The binder studied here covers a patch of the ribonuclease P protein component from Leptospirillum made up of a helix, the largely hydrophobic face of several strands, and neighbouring loops rich in lysine and arginine.

Target sequence: MKAIPLSRSQIQSLIESPGIKFVCPSFVLLCRLSPEQRLSILVGKKLGKAVNRNRIRRRLRESFRQTDGFPSGEYALMGRSPSLTVPFETLLEQMGDACRTLNRMKA

Starting nanobody (VHH) sequence: EVQLVESGGGLVQAGGSLRLSCVASGISSDLDFMAWYRQPPGNERDWVATILLDDLYYADSVKGRFTVSRDNAKNTLYLQMNSLEPEDTATYYCWDLLRNIWGQGTLVTVSS

Residues are numbered sequentially along each chain, not by an antibody scheme. All structures and outcomes are computed, so each verdict reflects a predicted interface score and no measured affinity. Every design makes its swaps in the template, the best binder so far.

## Design 1

Problem: The starting nanobody has no reliable placement on the target, so its contacts are unknown. What does Ser29Asn + Tyr57Ile, in the binding loops CDR1 and CDR2, do?

Solution: The pair is predicted to be deleterious and is dropped. Placement remains uncertain, so contacts offer no explanation.

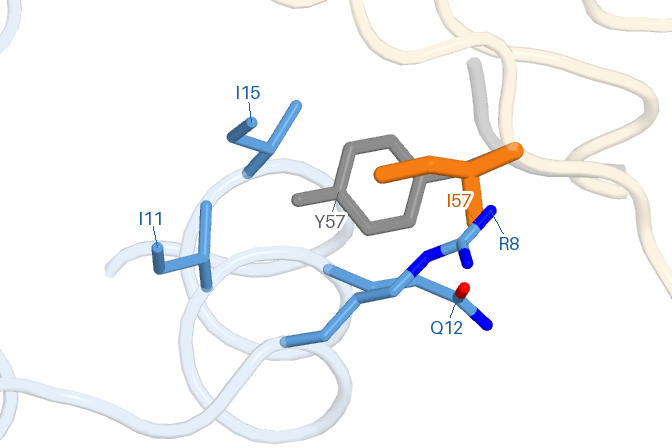
Tyr57Ile beside target Arg8, Ile11, Gln12 and Ile15, with the old side chain gray, the new one orange and target residues blue. In every panel, a dashed line is a polar contact in that particular model; the description keeps to bonds found in a majority of the models.

## Design 2

Problem: With its contacts still unknown, how does the binder respond to Tyr57Asn alone?

Solution: It is inferior by the score, and tyrosine stays. There is no dependable pose, but the aromatic ring may supply something a small amide cannot.

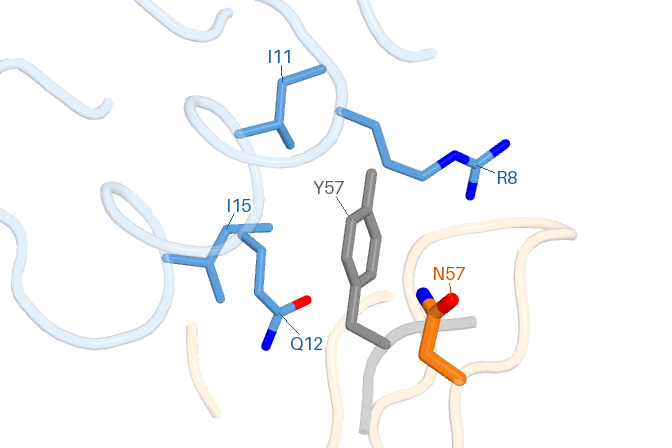
Tyr57Asn with target Arg8, Ile11, Gln12 and Ile15.

## Design 3

Problem: Tyr57Lys + Leu98Phe puts a charge in CDR2 and a ring in CDR3 of the same unplaced template. What follows?

Solution: Predicted affinity decreases, and neither swap is kept. The binder remains unplaced, and the two effects cannot be separated.

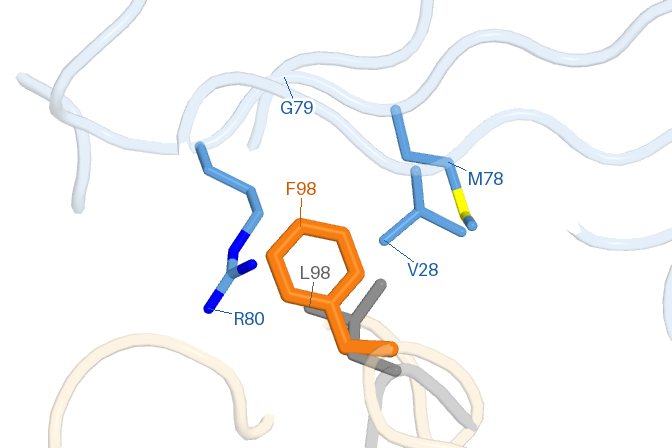
Leu98Phe near target Val28, Met78, Gly79 and Arg80.

## Design 4

Problem: Leu98Ile moves a side-chain branch at a CDR3 position with no established contacts. What is the effect?

Solution: Predicted affinity increases greatly, and this becomes the template. The binder now has a credible pose, with Ile98 against target Val23. Size and hydrophobicity hardly change, so branching nearer the backbone probably suits the strand surface or steadies the loop.

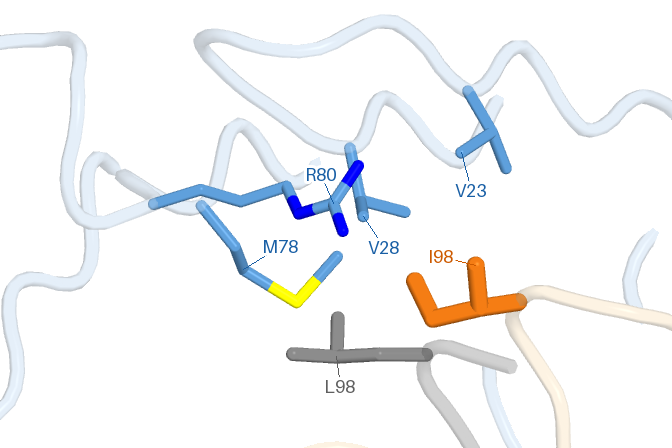
Leu98Ile among target Val23, Val28, Met78 and Arg80.

## Design 5

Problem: Binder Phe33, in CDR1, rests on target Val28 and Met78, and binder Ile98 on target Val23. How does Phe33Ala + Ile98Trp fare?

Solution: It is far inferior by the score and is discarded. Ala33 makes no lasting contact, while Trp98 lies on target Val28 and Arg80. Binder Tyr37 gains a hydrogen bond to the target Glu16 backbone, but binder Leu53 and Leu97 lose their packing against target Met78 and Lys21, respectively. Redistributing bulk probably spoils the hydrophobic fit.

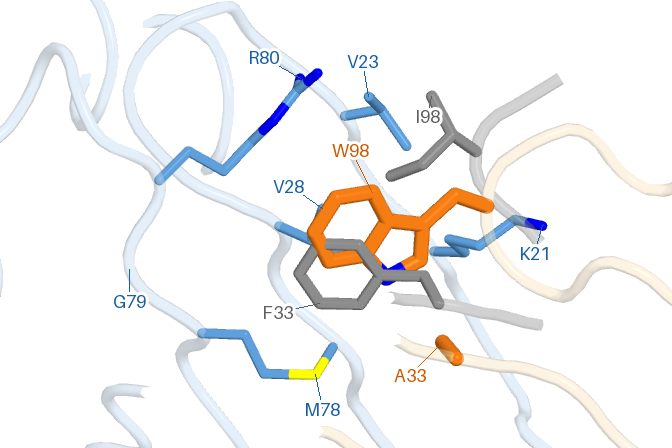
Phe33Ala + Ile98Trp with target Lys21, Val23, Val28, Met78 and Arg80.

## Design 6

Problem: Binder Ser29, in CDR1, has no consistent partner. What comes of Ser29Asp?

Solution: The swap is predicted to be neutral, so the template stands. Asp29 only grazes target Lys46, apparently too lightly for the opposite charges to matter.

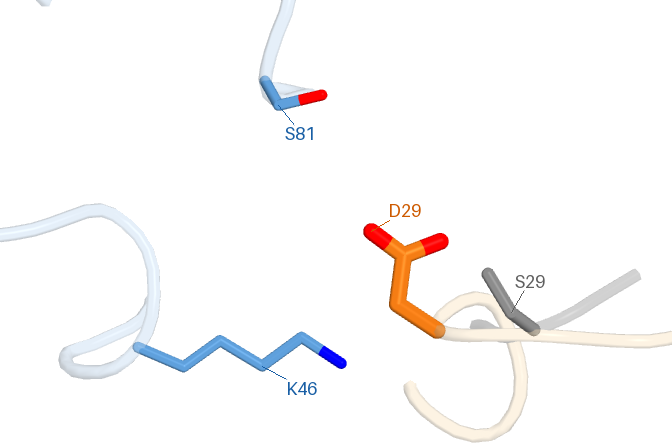
Ser29Asp near target Lys46 and Ser81.

## Design 7

Problem: Binder Leu31, in CDR1, has no stable contact, while Thr50, in CDR2, meets Ile15 on the target helix. What does Leu31Glu + Thr50Leu do?

Solution: Predicted affinity decreases sharply, and the pair is dropped. The pose becomes uncertain. Leucine may crowd the helix, or glutamate may unsettle CDR1.

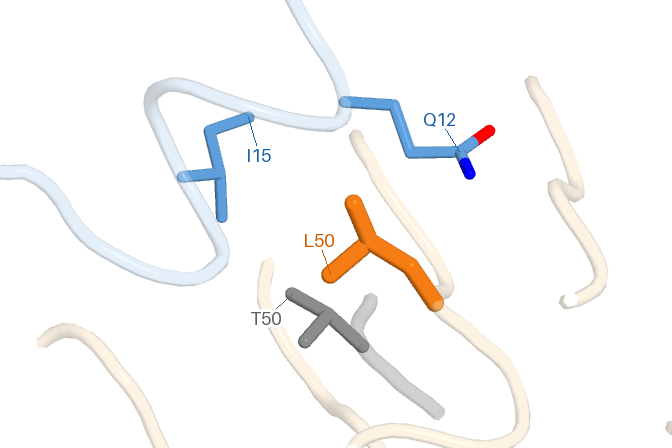
Thr50Leu beside target Gln12 and Ile15.

## Design 8

Problem: Binder Leu52, in CDR2, bridges target Ile15 and Met78. How does Leu52Glu compare?

Solution: It is predicted to be strongly deleterious, and leucine stays. No reliable pose remains, plausibly because burying a carboxylate between nonpolar side chains strips it of water without supplying a partner.

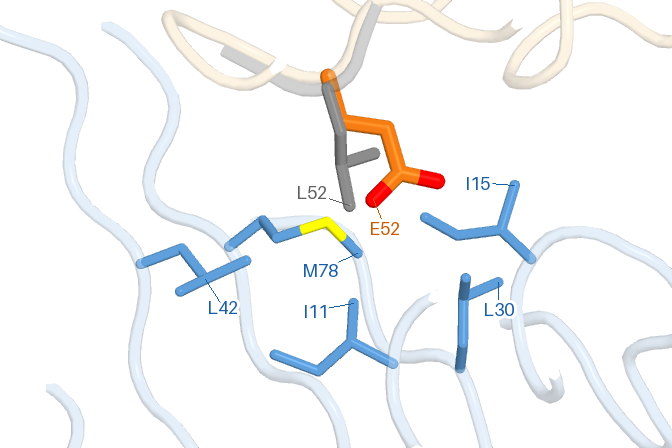
Leu52Glu laid onto the earlier design's pose, with target Ile11, Ile15, Leu30, Leu42 and Met78.

## Design 9

Problem: In CDR2, Leu53 touches target Leu42, Val43, Gly44 and Met78, while binder Tyr57 lies along target Arg8, Ile11, Gln12 and Ile15. What happens with Leu53Phe + Tyr57Leu?

Solution: The design is far inferior by the score and is set aside. Its placement is unresolved. Phenylalanine may be too bulky for its niche, or leucine may cover the helix less well than a flat ring.

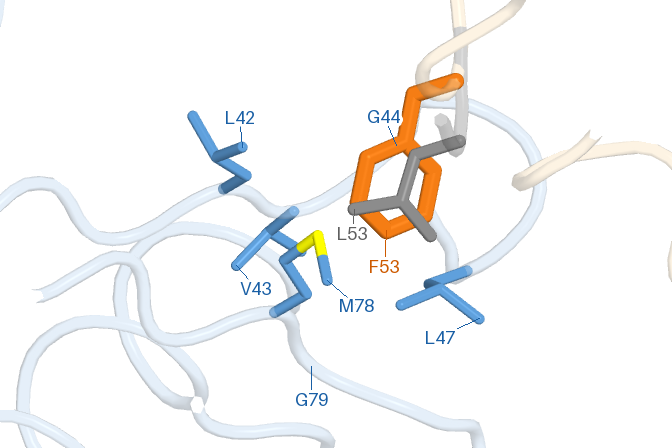
Leu53Phe with target Leu42, Val43, Gly44 and Met78.

## Design 10

Problem: The backbone of binder Leu56, in CDR2, hydrogen-bonds to target Arg8. What does Leu56Ile change?

Solution: Predicted affinity is about the same, and the template is retained. Ile56 makes the same bond, which likely depends little on the side chain's branching.

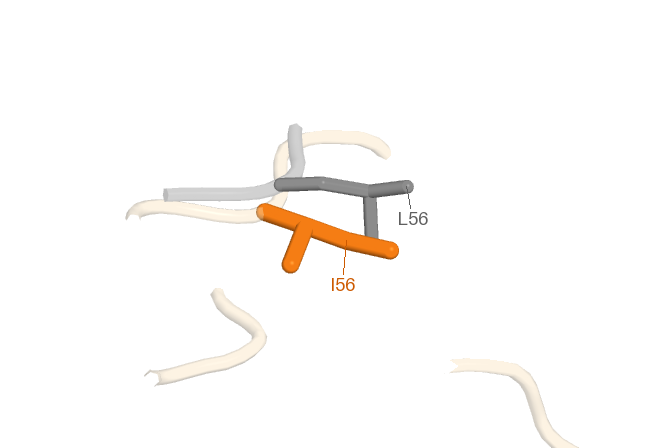
Leu56Ile, with no target residue near enough to draw.

## Design 11

Problem: Binder Asp54, in CDR2, sits against target Gly44 and Lys45 and hydrogen-bonds to the latter's backbone. How does Asp54Gly fare?

Solution: Predicted affinity decreases greatly, so aspartate stays. The binder loses its defined pose. Glycine has no side chain to hold the target loop and may also loosen CDR2.

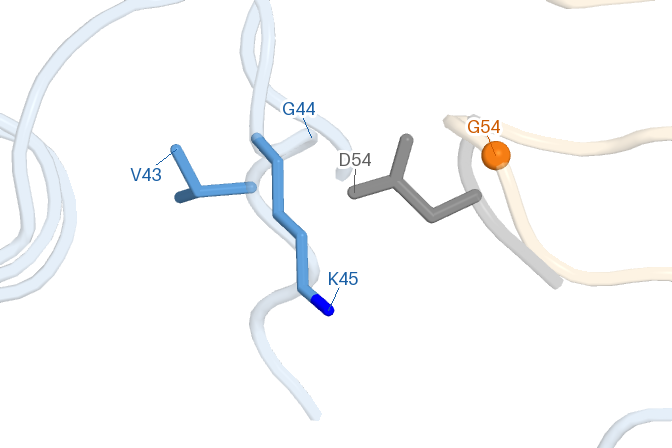
Asp54Gly laid onto the earlier design's pose, beside target Val43, Gly44 and Lys45.

## Design 12

Problem: Binder Asp32, in CDR1, packs and forms a salt bridge with target Lys46, while Asn100, in CDR3, brushes target Lys21. What follows from Asp32Thr + Asn100Ser?

Solution: The pair is predicted to be highly deleterious and is dropped. No trustworthy pose emerges. Losing the charge pair is a plausible cause, though neither swap is tested alone.

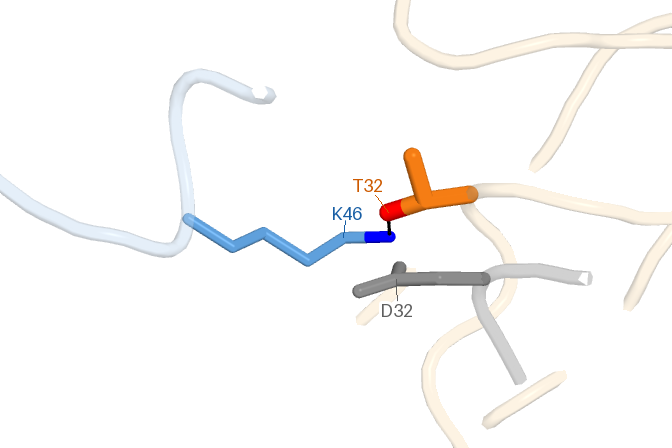
Asp32Thr beside target Lys46.

## Design 13

Problem: Neither Ser29 in CDR1 nor Arg99 in CDR3 holds a steady contact with the target. What does Ser29Asp + Arg99Ser do?

Solution: It is far superior by the score, and both swaps enter the template. Asp29 forms a salt bridge with target Arg80, which also gains a hydrogen bond from binder Ser28, and binder Leu97 reaches target Val28. Ser99 has no lasting partner. Since Ser29Asp alone is neutral, removing the arginine evidently matters, perhaps by easing repulsion from this basic surface. Whether Arg99Ser would suffice alone is unknown.

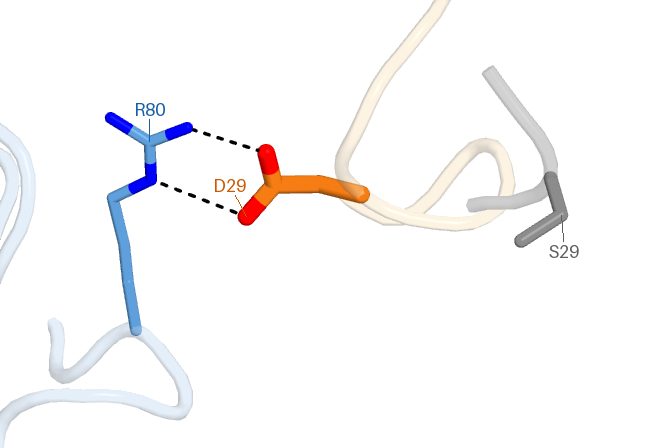
Ser29Asp with target Arg80, the old binder laid onto the new pose.

## Design 14

Problem: Binder Leu52 still spans target Ile15 and Met78, and the backbone of binder Leu56 bonds to target Arg8. How does Leu52Glu + Leu56Asn compare?

Solution: Predicted affinity decreases steeply, leaving the template unchanged. The pose is again uncertain. As in Design 8, a charge in a nonpolar site could explain this, though Asn56 may contribute.

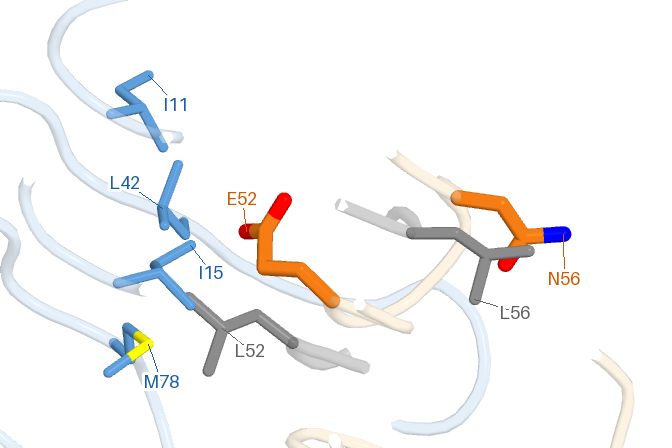
Leu52Glu + Leu56Asn with target Ile11, Ile15, Leu42 and Met78.

## Design 15

Problem: Binder Asp29 pairs with target Arg80, and binder Ile98 touches target Val23 and Arg80. What comes of Asp29Ala + Ile98Leu?

Solution: The result is far inferior by the score and is not kept. Ala29 just brushes target Lys46, and Leu98 shifts to target Val28 and Met78. In CDR1, Ser28 loses its bond to target Arg80, while Asp30 loses its salt bridge and Asp32 its packing with target Lys46. Binder Asp32 instead meets target Gly44 and Lys45, and binder Phe33 reaches target Leu42. The rearrangement apparently fails to repay the lost charge pairs, and either swap could drive it.

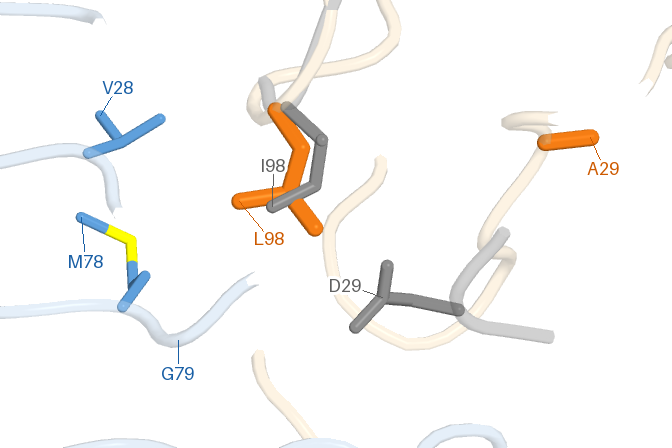
Asp29Ala + Ile98Leu with target Val28, Met78 and Gly79, the old binder laid onto the new pose.

## Design 16

Problem: Binder Phe33 lies on target Val28 and Met78, and binder Asn100 scarcely reaches target Lys21. What is the effect of Phe33Met + Asn100Ser?

Solution: The pair is predicted to be beneficial and joins the template. Met33 keeps both partners, and Ser100 hydrogen-bonds to target Lys21. Binder Leu52 trades target Ile15 for Leu42, binder Trp47 also leaves Ile15, and binder Tyr58 loses its backbone bond to target Gln12. Flexible packing, the new hydrogen bond or both may outweigh these losses. Serine's acceptability here also points toward Asp32Thr as the trouble in Design 12.

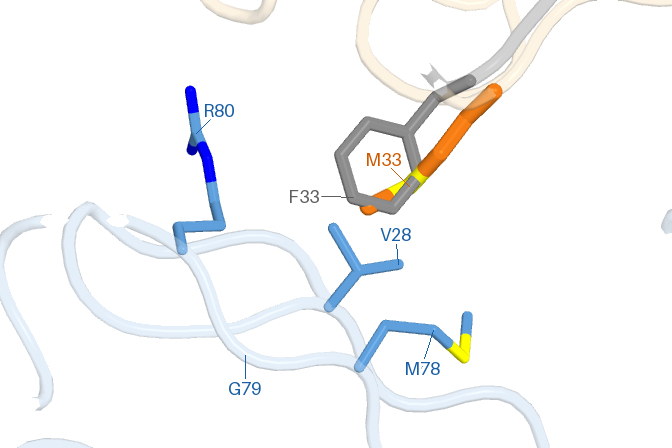
Phe33Met against target Val28, Met78, Gly79 and Arg80.

## Design 17

Problem: Binder Ser28 hydrogen-bonds to target Arg80, and binder Tyr57 covers target Arg8, Ile11, Gln12 and Ile15. How does Ser28Trp + Tyr57Ser fare?

Solution: Predicted affinity decreases greatly, and both swaps are discarded. Trp28 finds no stable partner, and Ser57 only skims target Gln12. Binder Leu53, Leu97 and Ile98 lose packing with target Met78, Lys21 and Arg80, respectively. New contacts from binder Thr50, Leu52 and Ile98 to target Gln12, Ile15 and Lys21 seemingly cannot compensate.

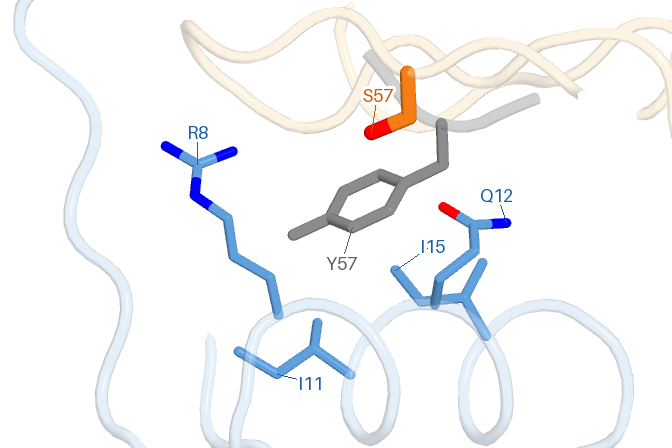
Tyr57Ser beside target Arg8, Ile11, Gln12 and Ile15.

## What the target wants

The best by prediction is Design 16, which carries Ser29Asp + Phe33Met + Ile98Leu's reverse, Leu98Ile, together with Arg99Ser + Asn100Ser. It is far superior to the start by the score, with a confidently modelled interface.

Final sequence: EVQLVESGGGLVQAGGSLRLSCVASGISDDLDMMAWYRQPPGNERDWVATILLDDLYYADSVKGRFTVSRDNAKNTLYLQMNSLEPEDTATYYCWDLISSIWGQGTLVTVSS

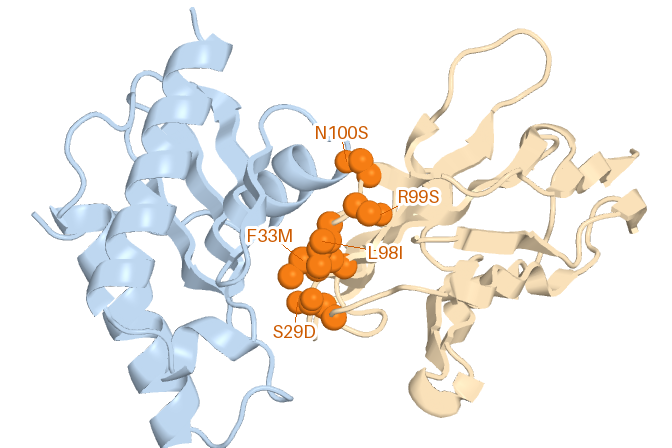
The final complex, with the target pale blue, the binder pale orange and side chains that differ from the start as orange spheres.

The predictions favor acidic and small polar groups facing the target's basic loops. Binder Ser28 and Asp29 engage target Arg80, binder Asp30 and Asp32 pair with target Lys46, and binder Asp54 holds the backbone of target Lys45.

Over the strands they favor well-fitted hydrophobic side chains at binder Met33, Leu52, Leu53 and Leu97, with isoleucine preferred to leucine at nearby position 98. Along the helix they favor keeping the binder's aromatic Tyr57 and compact Thr50. In CDR3, they favor serine at 99 and 100, although each arrives with another swap.

The predictions most directly disfavor glutamate at binder position 52, glycine at 54 and asparagine at 57. Paired swaps also caution against alanine at 33, added bulk at 28, 50, 53 or 98, and removing the acid at 29 or 32.